Designing a minibinder for ribosome-binding factor A

The target is bacterial ribosome-binding factor A: MSRSARVGDLLIEELSDLLLREIKDPRIGFVTITEAEVSDDLRHARVYVVTHETGEERQRTLEGLQSARSYLRAALGRRLRLRYIPELTFCIDETLERGLRIHEILKSLETGEKLDGQGS

The starting binder is: QKEEIEALAAEAKEIFKGRKTIRRRIEHHARFVLEQGDERAFKVFRYFIYRLLERLAKEEEEQ

The predicted pose of the binder on its target:
Amino acid sequence: MSRSARVGDLLIEELSDLLLREIKDPRIGFVTITEAEVSDDLRHARVYVVTHETGEERQRTLEGLQSARSYLRAALGRRLRLRYIPELTFCIDETLERGLRIHEILKSLETGEKLDGQGS
Amino acid sequence: QKEEIEALAAEAKEIFKGRKTIRRRIEHHARFVLEQGDERAFKVFRYFIYRLLERLAKEEEEQ
Repeated sequence: MSRSARVGDLLIEELSDLLLREIKDPRIGFVTITEAEVSDDLRHARVYVVTHETGEERQRTLEGLQSARSYLRAALGRRLRLRYIPELTFCIDETLERGLRIHEILKSLETGEKLDGQGS
Repeated sequence: QKEEIEALAAEAKEIFKGRKTIRRRIEHHARFVLEQGDERAFKVFRYFIYRLLERLAKEEEEQ
């Protein structure tokens, strides 16, 4: 496992705990981390999240996470024994959103194709 | 569909036995889904579990 991958795993673990236990920002709804990509120089990390919320509520959650970046980085510094805590950028996990959109398209097609719903 | 959510959470927690933080995340997410009770929340939970399993599979390949 590369050093950047190890740091990524540590970030997922500790950020998940921080979001669960310490962050009480009402803007931040339910969010969970699915991946953390750390740069080779260990200075930057892209943290991918999924949310329950959509539309405006999702945007508020993302804004809350972005505004909390300095706090989260400082908290990570108290938890991890790393020389550098990477700069954080929060991103929506687009794979989920793409899958959900495809599911809605397929569901609308089923409304017109219910004649084919005889499973076993 | 509460029984299905509970079953998925239980199976996932067994797979990640010994992974304290991951098990806590699964429990927290499952509780959220049970409280919300809508279909999107369940789909998000299933995707979250899928991503956990995907990462586990990658770890095993590197051994």

All structures and binding outcomes here are computed predictions, and none has been measured.

Design 1. Problem: The binder's Thr21 hydrogen-bonds to target Glu13, Arg25 to target Ser16 and the Ile33 backbone, and Phe32 rests on target Phe30 and His52. What is the predicted net effect of Thr21 to Pro, Arg25 to Tyr and Phe32 to Tyr? Solution: Essentially none, so the starting binder remains the incumbent, our best so far. Pro21 loses the hydrogen bond, Tyr25 finds new ones to target Thr32 and the Val31 backbone, and Tyr32 keeps its predecessor's partners. Gains and losses may cancel.

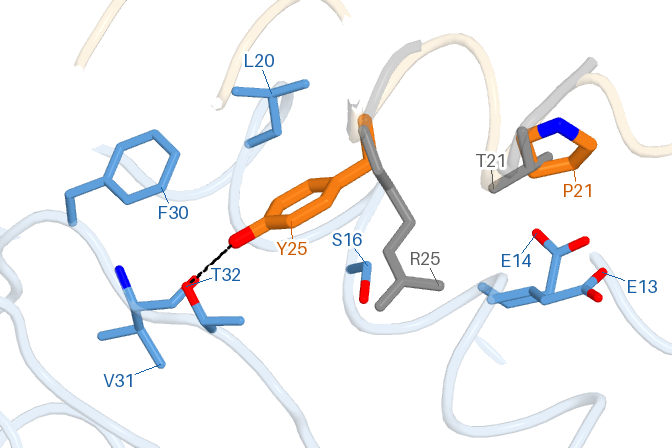
Arg25 to Tyr and Thr21 to Pro, with old side chains in gray, new ones in orange, and target residues including Glu13, Ser16, Phe30 and Thr32 in blue. These views use one predicted model apiece and draw its polar contacts as dashes; some don't hold up in repeat predictions, and the text doesn't count them.

Design 2. Problem: The binder's Gln36, in helix 2, only grazes target His52. Does Gln36 to Trp do anything to predicted binding? Solution: Yes, it weakens it, and the incumbent stays. No reliable bound structure emerges, so crowding by the bulky ring is only a guess.

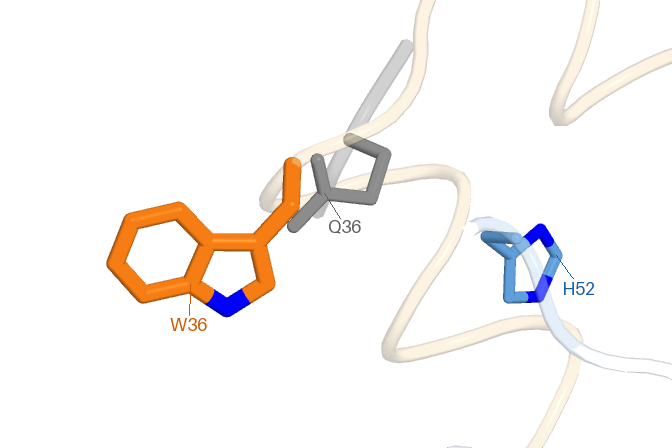
Gln36 to Trp beside target His52.

Design 3. Problem: The binder's Arg24, also in helix 2, sits near another positive charge, target Arg21. Up, down or flat: predicted binding after Arg24 to Pro? Solution: Flat, and the substitution is dropped. Pro24 brushes target Leu20 and Arg21, while binder His29 picks up target His52. Any relief from repulsion may be offset by proline's poor fit in helices.

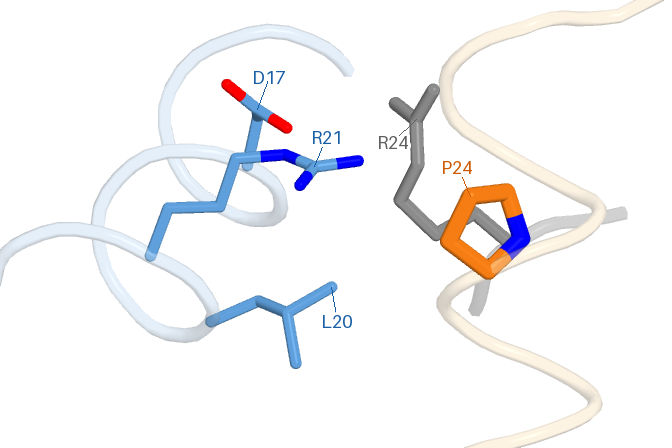
Arg24 to Pro with target Asp17, Leu20 and Arg21.

Design 4. Problem: In binder helix 3, Ala41 lies against target His52, Arg55 forms a salt bridge with target Asp9, and Glu62 skims target Met1. With Ala41 to Val, Arg55 to Ser and Glu62 to Ala, is binding expected to be weaker than the incumbent's? Solution: Yes, much weaker, with no dependable docking. Serine cannot replace the salt bridge, and valine may crowd His52, but the causes cannot be separated.

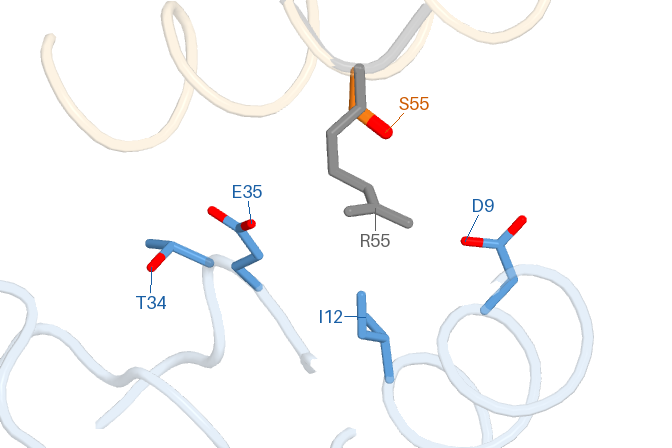
Arg55 to Ser, laid onto the incumbent's pose, with target Asp9, Ile12, Thr34 and Glu35.

Design 5. Problem: The binder's Val44, in helix 3, nestles against target Val50 and Leu96. What net effect is predicted for Val44 to Ser? Solution: A large loss, with no trustworthy placement on the target. This lone substitution suggests that the hydrophobic patch needs a nonpolar partner, which a small hydroxyl-bearing side chain cannot supply.

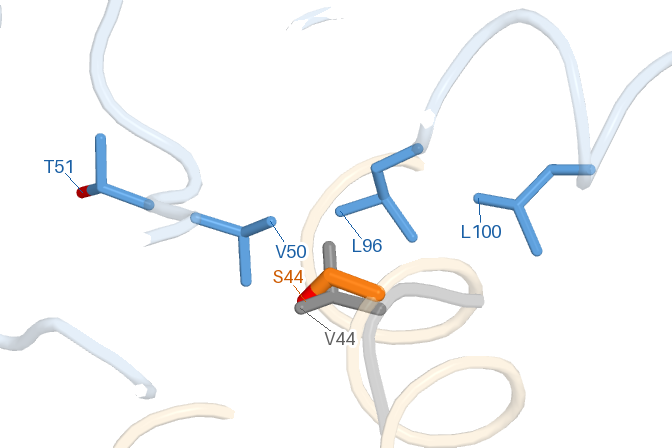
Val44 to Ser among target Val50, Thr51, Leu96 and Leu100.

Design 6. Problem: The binder's Tyr47 covers target Val50, Thr95 and Leu96 and hydrogen-bonds to Asp93. Binder Arg51 pairs with target Glu35 and Asp93, and Arg55 with target Asp9. Do Tyr47 to Phe, Arg51 to Gln and Arg55 to Gln change predicted binding at all? Solution: Yes, they weaken it greatly, leaving the pose uncertain. A hydroxyl and two positive charges disappear together, probably depriving the target's acidic residues of partners.

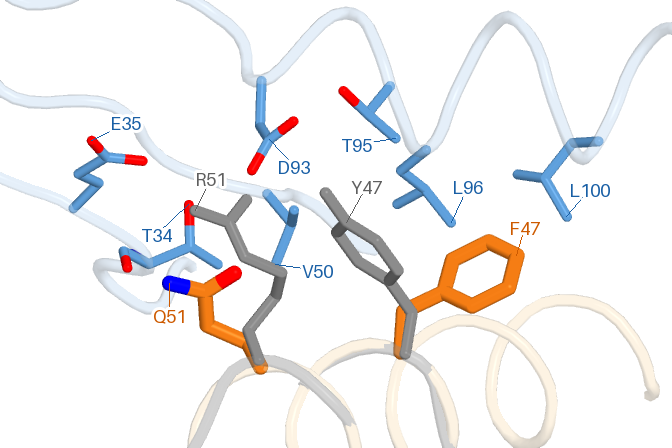
Tyr47 to Phe and Arg51 to Gln, laid onto the incumbent's pose, near target Glu35, Val50, Asp93 and Leu96.

Design 7. Problem: The binder's Glu61, near the end of helix 3, has no lasting contact with the target. Does predicted binding go up, down or stay flat after Glu61 to Ala? Solution: Up, and this becomes the incumbent. Ala61 makes no lasting contact either, so contacts do not explain the gain. Alanine may favor the helix, or removing a negative charge may suit the target's acidic surface.

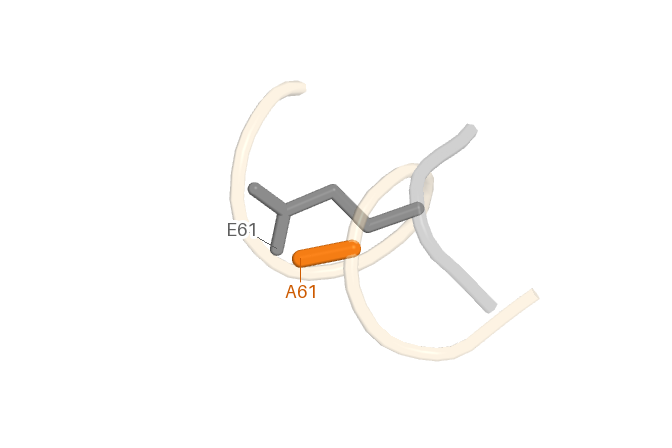
Glu61 to Ala, with no target residue close enough to draw.

Design 8. Problem: The binder's Lys43 leans on target Leu100, Arg51 bridges target Glu35 and Asp93, and Glu59 sits near the like-charged target Asp9. Do Lys43 to Ala, Arg51 to Lys and Glu59 to Gln leave binding weaker in the model? Solution: No, it is predicted to be stronger, and all three carry forward. Ala43 makes only glancing contact, Lys51 keeps the Glu35 bridge but loses Asp93, and Gln59 hydrogen-bonds to Asp9. Turning repulsion into a hydrogen bond is a plausible benefit, though it is not tested alone.

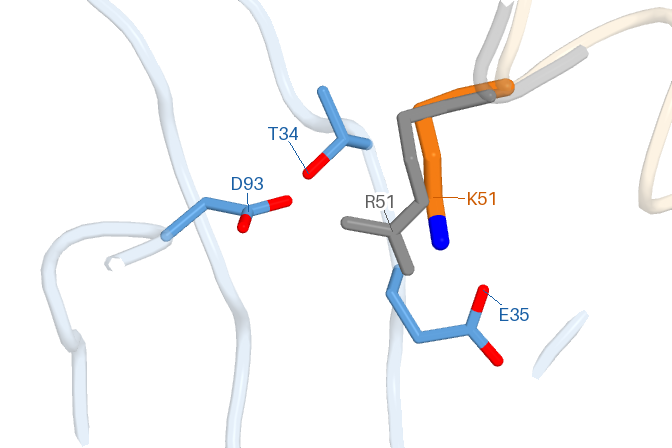
Arg51 to Lys with target Thr34, Glu35 and Asp93.

Design 9. Problem: The binder's Gln36 and Ala41 lightly touch target His52, while Glu39 hydrogen-bonds to target His103 and pairs with Lys107. What is the expected net effect of Gln36 to Met, Glu39 to Pro and Ala41 to Gly? Solution: A net loss, so the incumbent holds. Met36 settles against His52 and Gly41 still grazes it, but Pro39 loses both partners. Binder His29 also leaves target Thr32. The lost contacts, or glycine loosening helix 3, could be responsible.

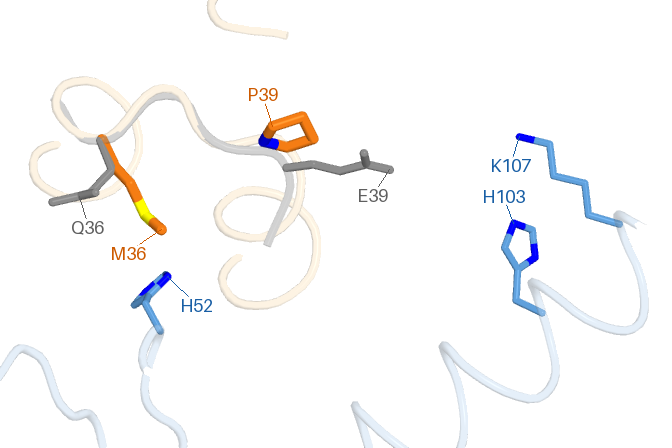
Gln36 to Met and Glu39 to Pro with target His52, His103 and Lys107.

Design 10. Problem: The binder's His29, in helix 2, contacts target Phe30 and Thr32, hydrogen-bonding to the latter. Does His29 to Asn do anything to modelled binding? Solution: Not really, and the incumbent is unchanged. Asn29 keeps the Phe30 contact and the hydrogen bond, suggesting that a small amide can stand in for the ring.

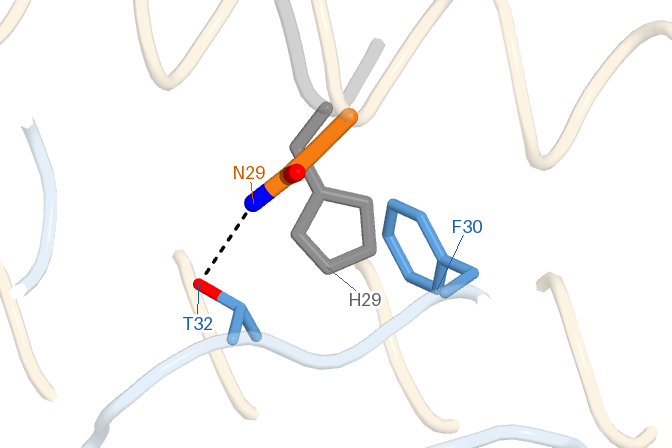
His29 to Asn beside target Phe30 and Thr32.

Design 11. Problem: The binder's Val44 now touches target Val50, Thr51, His52 and Leu96. Up, down or flat: predicted binding after Val44 to Phe? Solution: Flat, so valine stays. Phe44 additionally reaches target Phe30 and Thr32, but binder Arg25 and Gln59 lose hydrogen bonds to the target's Ile33 backbone and Asp9. The rigid ring may buy its extra contact by shifting the binder.

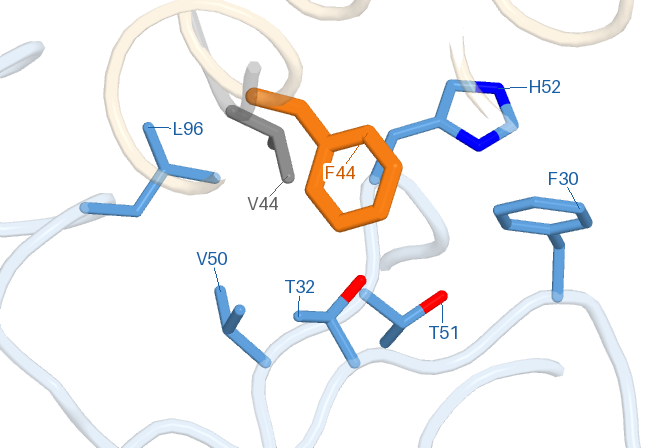
Val44 to Phe among target Phe30, Thr32, Val50, Thr51, His52 and Leu96.

Design 12. Problem: The binder's Arg24 pairs with target Asp17, Phe32 lies on target Phe30 and His52, and Tyr47 spans the target patch around Val50 and Asp93. Are Arg24 to Ile, Phe32 to Tyr and Tyr47 to Ile predicted to bind less well than the incumbent? Solution: Yes, far less well, with no credible pose. Neutral designs have already included Tyr32 and the loss of Arg24, so suspicion falls on Ile47, which lacks tyrosine's reach and hydroxyl. That remains an inference.

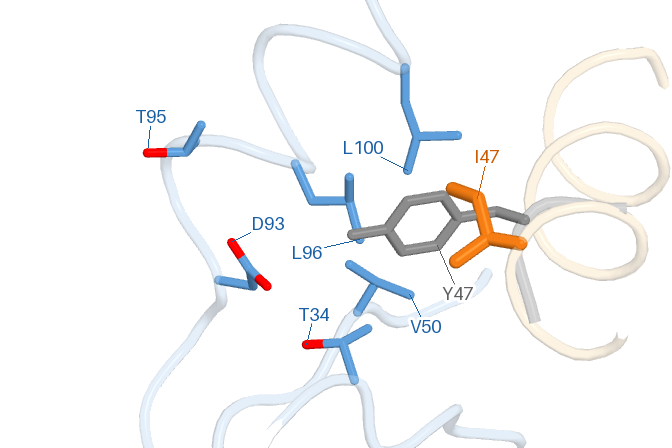
Tyr47 to Ile near target Thr34, Val50, Asp93, Thr95 and Leu96.

Design 13. Problem: The binder's Val44 still sits against target Val50, Thr51, His52 and Leu96. What is the computed net effect of Val44 to Met? Solution: A net gain, giving a new incumbent. Met44 trades Leu96 for target Phe30, and binder Gln36 and Asp38 close in on His52, Asp38 with a hydrogen bond. Methionine is nonpolar, unlike serine, and more pliable than phenylalanine, so it probably fills the space with less disturbance.

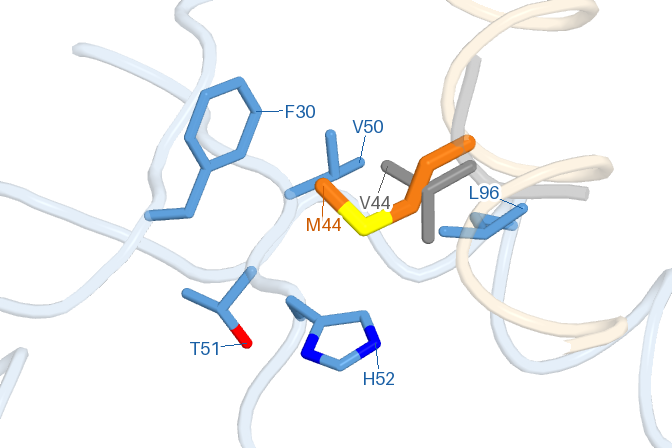
Val44 to Met among target Phe30, Val50, Thr51, His52 and Leu96.

Design 14. Problem: The binder's His29 hydrogen-bonds to target Thr32, Phe48 presses on that same threonine, and Glu39 pairs with target Lys107. Do His29 to Leu, Glu39 to Gln and Phe48 to Leu affect predicted binding? Solution: Yes, they weaken it sharply and are discarded. Leu29 retains only target Phe30, Gln39 loses its partner, and Leu48 scarcely reaches target Thr32 and Ile33. Loosening both holds on Thr32 is a likely contributor, though the lost salt bridge may count too.

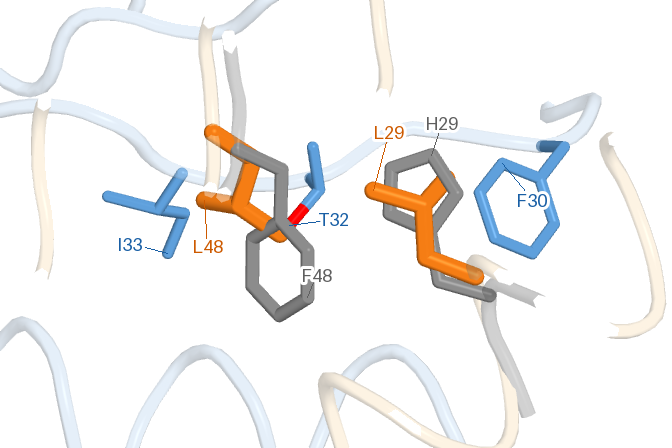
His29 to Leu and Phe48 to Leu with target Phe30, Thr32 and Ile33.

Design 15. Problem: The binder's Met44 fits between target Phe30, Val50, Thr51 and His52. Binder Arg55 bridges target Asp9 and Glu35, and Glu62 rests on target Met1. Is predicted binding up, down or flat after Met44 to Arg, Arg55 to Asn and Glu62 to Trp? Solution: Far down, with no convincing complex, so the incumbent stands. Putting a charge into a largely nonpolar patch and removing one from an acidic patch could each be costly.

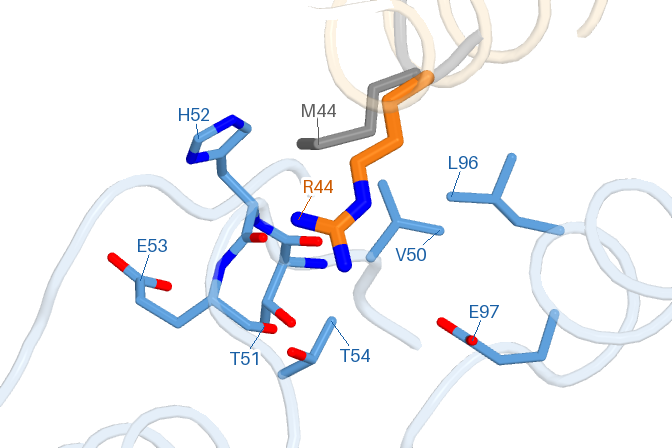
Met44 to Arg, laid onto the incumbent's pose, near target Val50, His52, Leu96 and Glu97.

Design 16. Problem: The binder's Arg25 hydrogen-bonds to target Ser16 and the Ile33 backbone, His29 to target Thr32, and Phe42 has no stable target contact. With Arg25 to Val, His29 to Asn and Phe42 to Met, is binding expected to be weaker than the incumbent's? Solution: No, stronger, and all three are kept. Val25 sits snugly against target Ser16, Asp17 and Leu20, Asn29 preserves its hydrogen bond, and Met42 stays off the interface. Binder Ile22 also gains target Glu13, while Glu39 loses target Lys107. Asn29 alone was neutral earlier, making Val25's compact fit an appealing explanation, but Met42 could contribute.

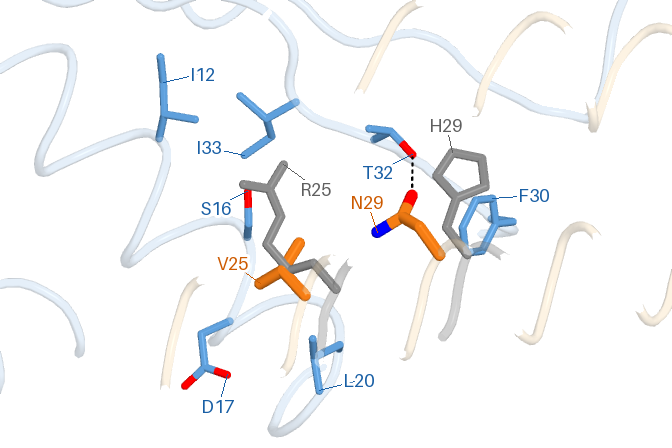
Arg25 to Val and His29 to Asn with target Ser16, Asp17, Leu20, Phe30 and Thr32.

Design 16 is the overall best, with a confidently modelled interface and far better predicted binding than the start: QKEEIEALAAEAKEIFKGRKTIRRVIEHNARFVLEQGDERAMAMFRYFIYKLLERLAKQEAEQ

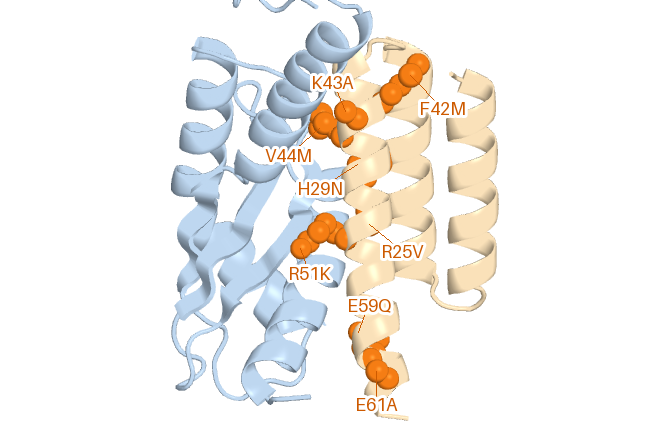
The final complex, with the target in pale blue, the binder in pale orange, and side chains that differ from the start as orange spheres.

What does this target want? The predictions favor a nonpolar side chain at binder position 44, facing target Phe30, Val50 and His52, with flexible methionine the best tried. Nearby, they favor keeping binder Tyr47, which combines broad packing with a hydrogen bond to target Asp93. Binder Arg40 also holds this region through the target's Thr51 and His52 backbone and Glu97, although it is never varied.

Along the target's acidic side, the favored binder has Lys51 opposite Glu35, Arg55 beside Ile12 and Thr34, and neutral Gln59 opposite Asp9, with Ala61 just off the interface. Around target Leu20, Phe30 and Thr32, it has compact Val25, a hydrogen-bonding residue at 29, and rings at 28, 32 and 48. Much of this evidence comes from grouped substitutions.

The clearest things to avoid are serine at binder position 44 and tryptophan at 36, each predicted to weaken binding on its own. Every design that replaces Tyr47 or Arg55 also fares far worse, as do those containing Arg44 or the pairing of Leu29 and Leu48, though always alongside other substitutions.